User: The target is a barstar family protein from Oleidesulfovibrio.

Target sequence: MKDRQLLLFTDSSVHFCSKQSDIRDRYAESKVMETSFANVKSKLDLMIEIEKVMQFPDYFGRNWDALEECMQDMKWLPAKHYILIIHDAEDCWKNIPEVVYTLIEIWVDSALYWRKRETAFHLVFTV

Starting binder sequence: MTEEERQELKLLAAMSVIVNLYPEEKREGLPPMSLKSLISIAKVLVASGGDREAIRKAFEENGLNGISDELIEEIMRRYKRAEAEI

Predicted complex (target, then binder):
Amino acid sequence: MKDRQLLLFTDSSVHFCSKQSDIRDRYAESKVMETSFANVKSKLDLMIEIEKVMQFPDYFGRNWDALEECMQDMKWLPAKHYILIIHDAEDCWKNIPEVVYTLIEIWVDSALYWRKRETAFHLVFTV
Amino acid sequence: MTEEERQELKLLAAMSVIVNLYPEEKREGLPPMSLKSLISIAKVLVASGGDREAIRKAFEENGLNGISDELIEEIMRRYKRAEAEI
């Protein structure tokens, strides 16, 4: 069976994939950013983890507006396409679901911004 | 691909469709959807993708009342496209 190209031909920018999936092999010419939310317990923890994995500049203000601005900039990490893989988010979904959904909301909006510029911007939760 | 693998891909695709569209309804004041609820609704979507009332009932059984007909229809359309690629 032909592997589906997850990113270039789908309406979705946020995905669920199995932990055993060969996600990296599907994204040639993409910057793959990968982290775990196992130790993310709060909004601030999430901001710090995203700042680190996406290499945000020191002026990042660690608030939702700043997150969206940085996600739609990325000039410090230029790439044709961007993929962020998040492992171990189950406790975040359970304990801070509003924070998880705000991240998803911002990601979807940022992916629409990038799509107009012919850049794929995908978030993957492994389950 | 085994049938078990195909059913998992269908479930993951359904979850992905729902999570991409739900922020629009959250902006209208609905609560965040738990992962358990997302999985539950996604299972109904996989099993009953052409049945709008079954899908609405699945949302309601998870405490997510007031989901628009427009959102449910778009979930159904996107899932049908995603399923066809599996």

All structures and outcomes here are model predictions, untested by experiment.

Compare the binder's Met33Asp variant with the parent sequence: which binds the target more tightly?

Expert: The parent sequence is predicted to, so it stays. In a binder loop, Met33 rests against target Tyr101 and hydrogen-bonds to it through the backbone. Asp33 does neither and only grazes target Trp93 and Pro97, although neighbouring binder prolines pick up contacts with Tyr101. A charged group probably suits this aromatic patch poorly.

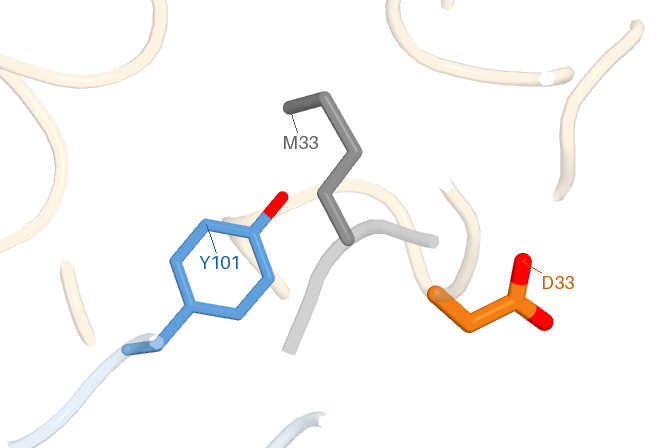
Met33Asp beside target Tyr101, with the old side chain gray, the new one orange and the target's residues blue. Throughout, dashed lines are the polar contacts of just the one model drawn; the description keeps to bonds found in a majority of the models.

User: Choose one label for Ser16Met with Glu85Asp: beneficial, detrimental, or neutral.

Expert: Detrimental, with a large predicted loss. In binder helix 1, Ser16 hydrogen-bonds to the backbone of target Phe16, whereas Met16 lies against target Ser12 and His15. In helix 4, Asp85 loses the backbone hydrogen bond that Glu85 makes to target Arg4. Methionine may be too bulky beside the target strand, but either replacement could be responsible.

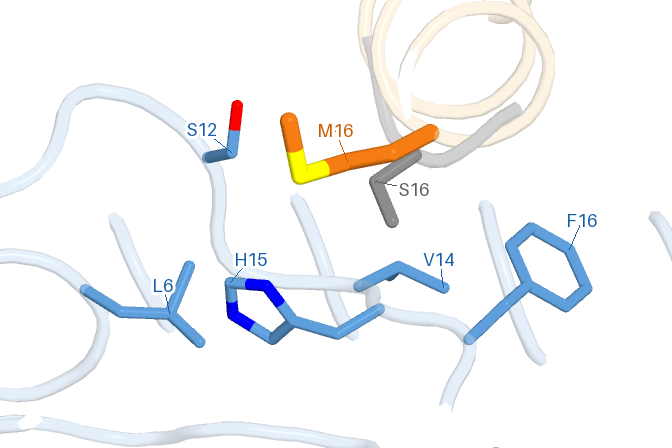
Ser16Met among target Ser12, Val14, His15 and Phe16.

User: Does the variant with Val17Phe and Glu85Tyr still hold onto the target as well as before?

Expert: Yes, about as well in the model, and neither replacement is kept. Binder Phe17 reaches target Thr10, where valine has no lasting contact. Tyr85 gives up the bond to target Arg4 and merely brushes target Met1 and Lys2. These changes may be minor, or may cancel.

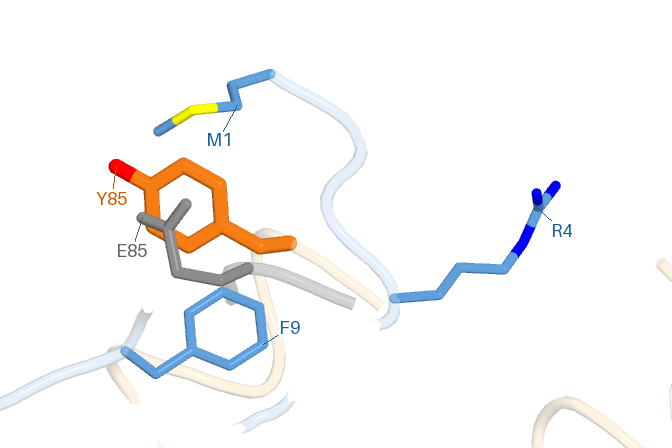
Glu85Tyr with target Met1, Arg4 and Phe9.

User: Should Ser16Ala with Glu85Gln be avoided?

Expert: No, the pair boosts predicted binding, and this variant becomes the parent sequence. Binder Ala16 trades serine's hydrogen bond for light contact with target Ser12, Val14, His15 and Phe16, while Gln85 lets go of target Arg4. Nearby, binder Val19 gains contact with target Trp93. A small nonpolar side chain may let helix 1 settle better, though this variant alone cannot separate the replacements.

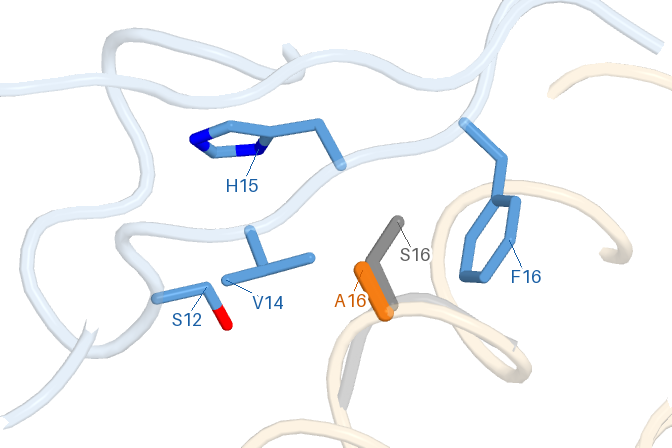
Ser16Ala beside target Ser12, Val14, His15 and Phe16.

User: Predict the outcome of Val19Ile with Asn20Asp on complex formation with the target.

Expert: Complex formation is predicted to be disfavoured. In binder helix 1, Ile19 meets the same target residues as valine: Val14, Phe16, Trp93, Tyr101 and Ile104. Asp20 keeps asparagine's hydrogen bonds to the backbone of target Ser13 and Val14, but no longer nestles against Val14. Extra bulk at 19 or a charge at 20 could explain the loss.

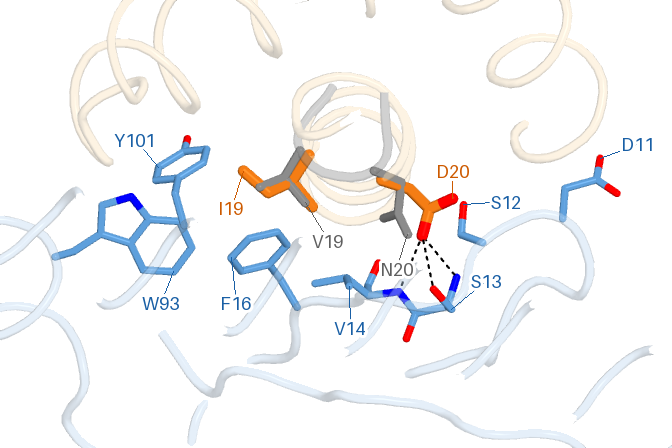
Val19Ile and Asn20Asp with target Ser13, Val14, Phe16, Trp93 and Tyr101.

User: What's the verdict on Val19Ser with Ile86Gln?

Expert: Unfavourable, with much weaker predicted binding. Binder Ser19 only skims target Phe16, Tyr101 and Ile104, the binder shifts, and its Met33 loses the hydrogen bond to Tyr101. Binder position 86 has no lasting contact either way, so the likelier cause is the removal of valine from its hydrophobic pocket.

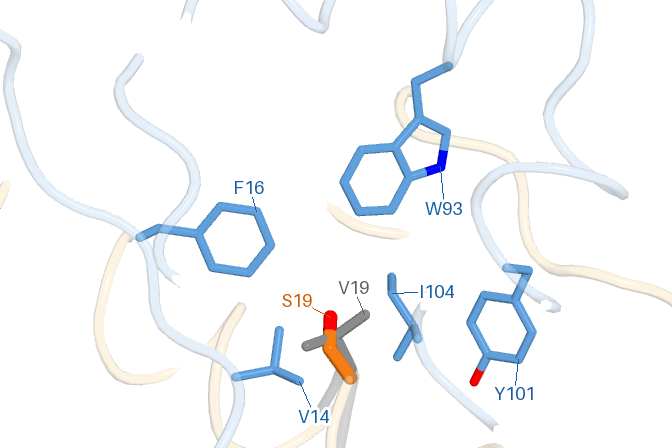
Val19Ser among target Val14, Phe16, Trp93, Tyr101 and Ile104.

User: Compare the Gln85Glu variant with the parent sequence: which binds more tightly?

Expert: Neither; they look equivalent in the predictions, and Gln85 stays. Neither residue engages the target consistently. Because this variant restores the binder's original glutamate without a clear cost, it points to Ser16Ala as the source of the earlier gain.

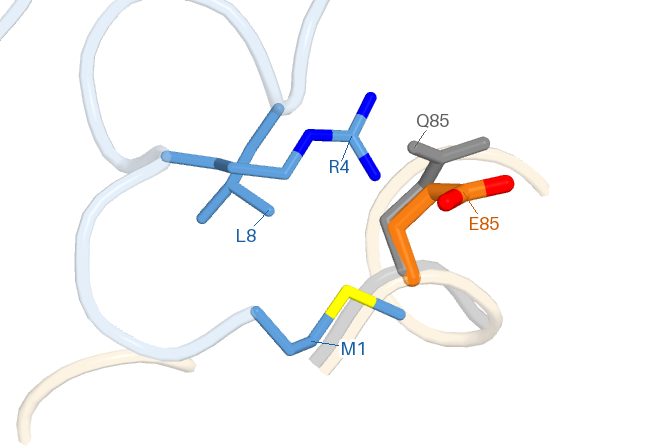
Gln85Glu with target Met1, Arg4 and Leu8.

User: Is Tyr22Asn beneficial, detrimental, or neutral?

Expert: Detrimental, according to the model. Tyr22, in binder helix 1, leans on target Tyr101, while the shorter Asn22 only just reaches target Glu105. The backbone hydrogen bond from binder Met33 to Tyr101 also disappears. The binder's aromatic ring plausibly both covers the target tyrosine and helps position the loop beside it.

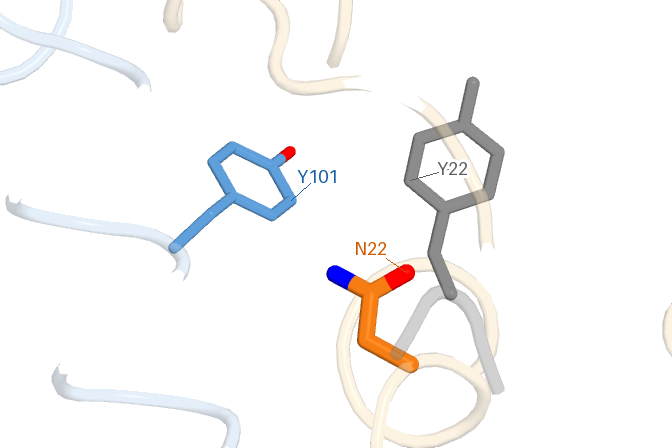
Tyr22Asn beside target Tyr101.

User: Does the variant with Leu12Phe and Ile55Val hold onto the target as well as before?

Expert: Yes, and it is predicted to hold even better, so both replacements enter the parent sequence. In binder helix 1, Phe12 keeps leucine's contacts with target Phe16 and Cys17 and extends to Ser18 and Val127. Position 55, in binder helix 3, has no regular target contact with either residue. The ring's wider coverage of the target strands is the likely explanation, though it is not tested alone.

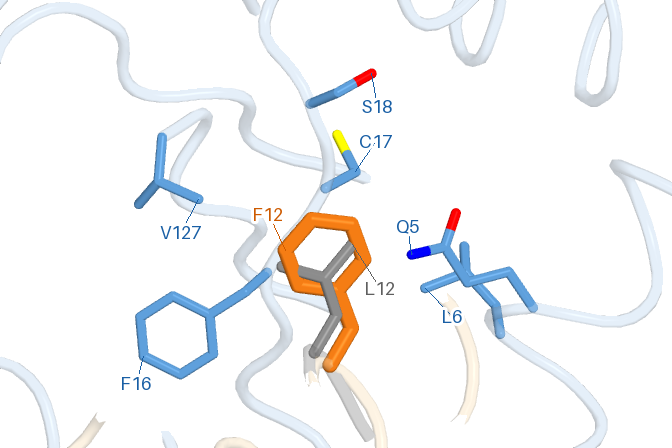
Leu12Phe with target Phe16, Cys17, Ser18 and Val127.

User: Should Glu8Thr with Ile86Leu be avoided?

Expert: Not necessarily; the pair is predicted to be neutral, and it is not carried forward. Binder Thr8 loses only glutamate's faint contact with target Ser18, and the binder's last residue stays disengaged. Neither position seems to contribute much.

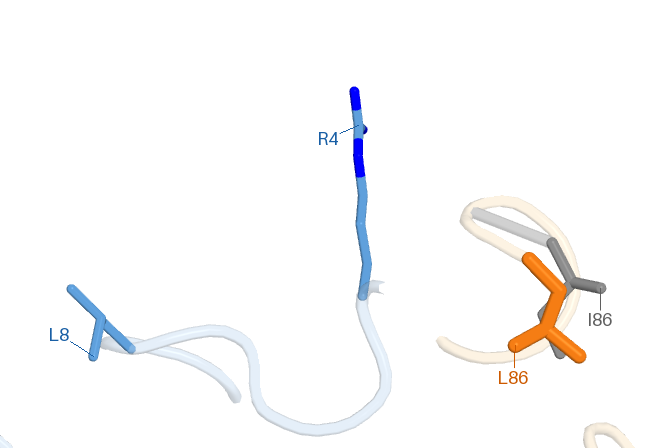
Ile86Leu with target Arg4 and Leu8.

User: Predict how Val19Phe with Ala82Val affects complex formation.

Expert: It is predicted to be strongly disfavoured. Binder Phe19 occupies valine's pocket, but its neighbours suffer: Asn20 loses its hydrogen bond to target Ser13 and its packing against target Val14, and binder Tyr22 parts from target Tyr101. In binder helix 4, Val82 also loses alanine's contact with target Phe9. An oversized ring may be prying helix 1 away, with a possible added cost at 82.

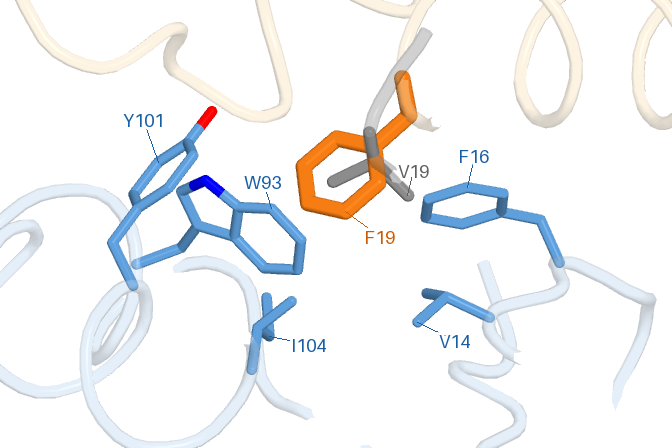
Val19Phe among target Val14, Phe16, Trp93, Tyr101 and Ile104.

User: What's the verdict on Phe12His with Asn20Leu?

Expert: Unfavourable: computed binding is far weaker. Binder His12 gains a hydrogen bond to the backbone of target Phe16 but no longer covers Ser18 and Val127. Binder Leu20 still touches target Ser12 and Val14, yet its side chain cannot make asparagine's hydrogen bonds to the target backbone. Both losses may matter.

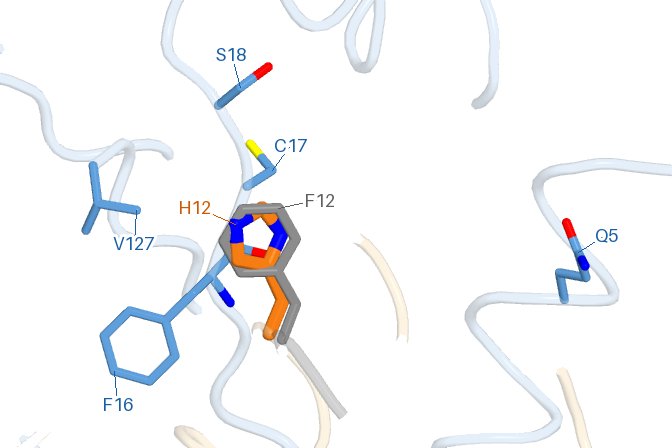
Phe12His with target Phe16, Cys17, Ser18 and Val127.

User: Which binds more tightly, the variant with Leu35Gln and Ile86Gly or the parent sequence?

Expert: The parent sequence is expected to. In binder helix 2, Gln35 sits against target Trp93 as leucine does, and binder position 86 remains free, so the contacts do not explain the drop. A polar amide may simply be a poorer partner for tryptophan.

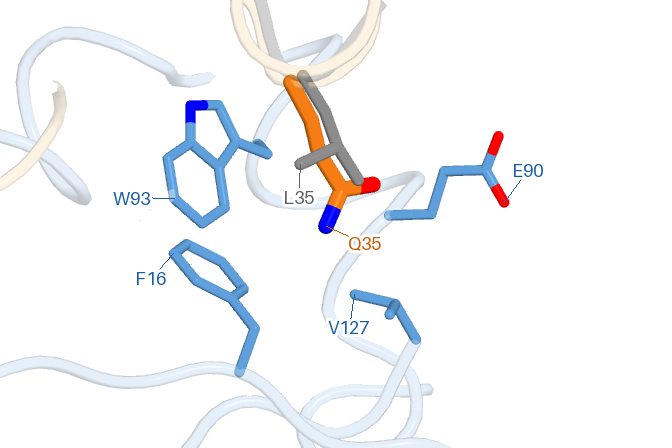
Leu35Gln with target Phe16, Glu90, Trp93 and Val127.

User: Choose one label for Met1Tyr with Ala16Tyr: beneficial, detrimental, or neutral.

Expert: Detrimental, by a wide predicted margin. The binder docks differently: its residue 16 leaves target Phe9 for Pro97 and Glu98, and its previously unengaged first residue hydrogen-bonds to target Asp109. Tyrosine probably cannot fit where alanine sits, which would agree with the methionine variant at 16.

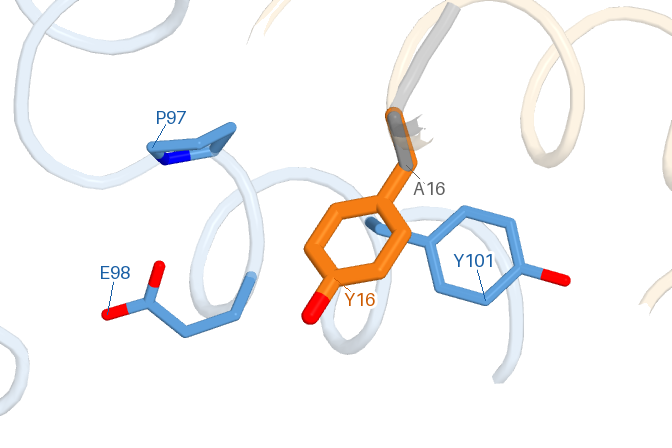
Ala16Tyr with target Pro97, Glu98 and Tyr101, the old binder superimposed on the new pose.

User: Does the variant with Ala16Asn and Arg27Gln hold on as well as the parent sequence?

Expert: No, it holds on less well in the model. Binder Asn16 touches target His15 and hydrogen-bonds to the backbone of Phe16. Further along helix 1, Gln27 loses arginine's salt bridge to target Glu105, though binder Lys26 takes it over. The cause is not isolated, but the result fits a preference for a very small residue at 16.

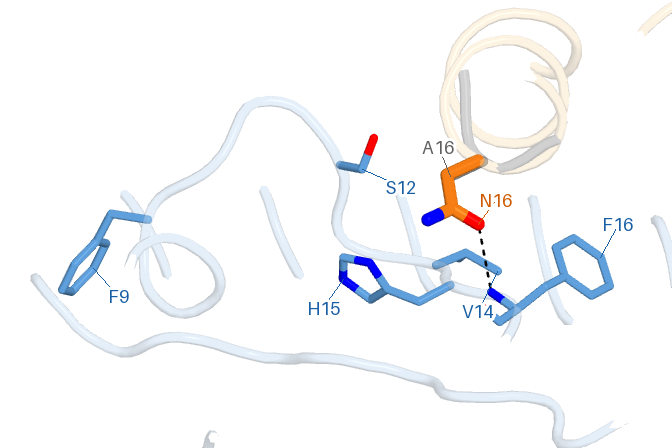
Ala16Asn with target Phe9, His15 and Phe16.

User: Should Leu9Glu be avoided?

Expert: Not necessarily; its predicted effect is neutral, and leucine stays. Leu9, in binder helix 1, has no persistent target contact, while Glu9 comes near the like charge of target Asp3. Water may screen the repulsion at this edge of the interface.

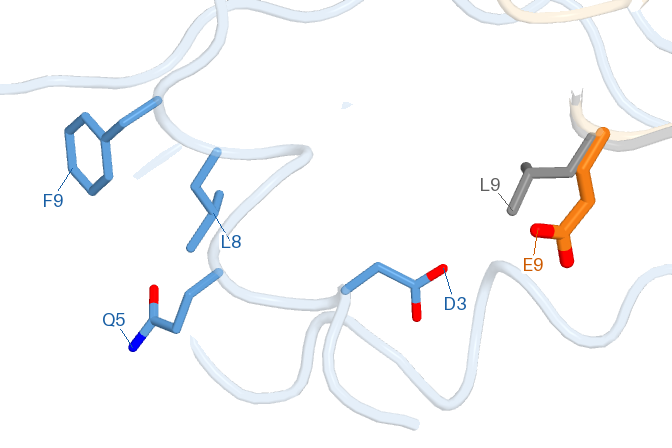
Leu9Glu with target Asp3, Gln5, Leu8 and Phe9.

User: Predict the outcome of Met33Pro on complex formation.

Expert: Complex formation is predicted to be favoured, and the replacement is kept. Binder Pro33 retains the backbone hydrogen bond to target Tyr101 and adds packing against it, which methionine lacks in the current parent sequence. Binder Asn20 gains a hydrogen bond to target Ser12, and binder Lys26 replaces Arg27 opposite target Glu105. Some packing is lost, including that of binder Val19 with Tyr101. Proline may stiffen the loop in a suitable shape without the charge that aspartate brings.

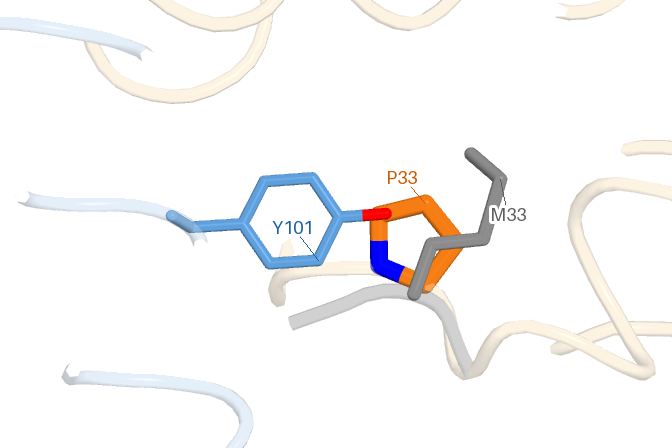
Met33Pro beside target Tyr101.

User: Which design is best overall, and what does this target want from a binder?

Expert: The best carries Leu12Phe, Ser16Ala, Met33Pro, Ile55Val and Glu85Gln. It is predicted to bind far better than the starting design, with a confidently modelled interface.

Final binder sequence: MTEEERQELKLFAAMAVIVNLYPEEKREGLPPPSLKSLISIAKVLVASGGDREAVRKAFEENGLNGISDELIEEIMRRYKRAEAQI

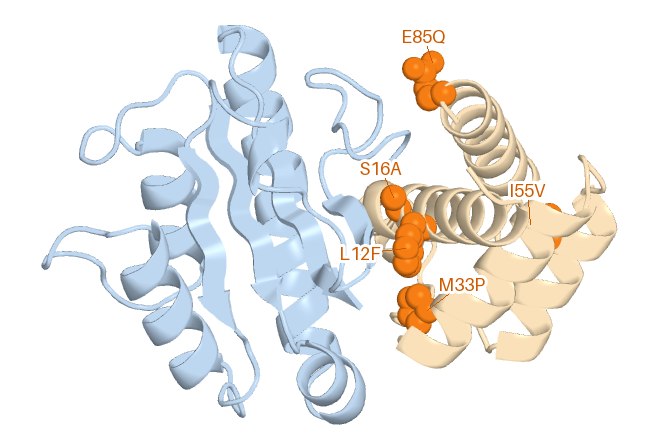
The final complex, with the target pale blue, the binder pale orange and side chains that differ from the start as orange spheres.

User: What do the predictions favour at each position?

Expert: They favour a close fit of binder helix 1 against the target strand around Val14 and Phe16. That means a broad hydrophobic ring at binder position 12, a tiny alanine at 16, valine in the pocket at 19, and asparagine at 20 to hydrogen-bond with the target backbone. Target Tyr101 is best served by binder Tyr22 and Pro33, and target Trp93 apparently by a nonpolar residue such as binder Leu35. Salt bridges from binder Lys26 to target Glu105 and binder Arg81 to target Asp11 flank this core, though their value is not isolated. Binder positions 8, 9, 17, 85 and 86 tolerate at least some change.

The predictions argue against aspartate at binder position 33 and losing the ring at 22. Less directly, since the evidence comes from paired replacements, they discourage bulk at 16, a larger or polar residue at 19, aspartate or leucine at 20, and polar residues at 12 or 35.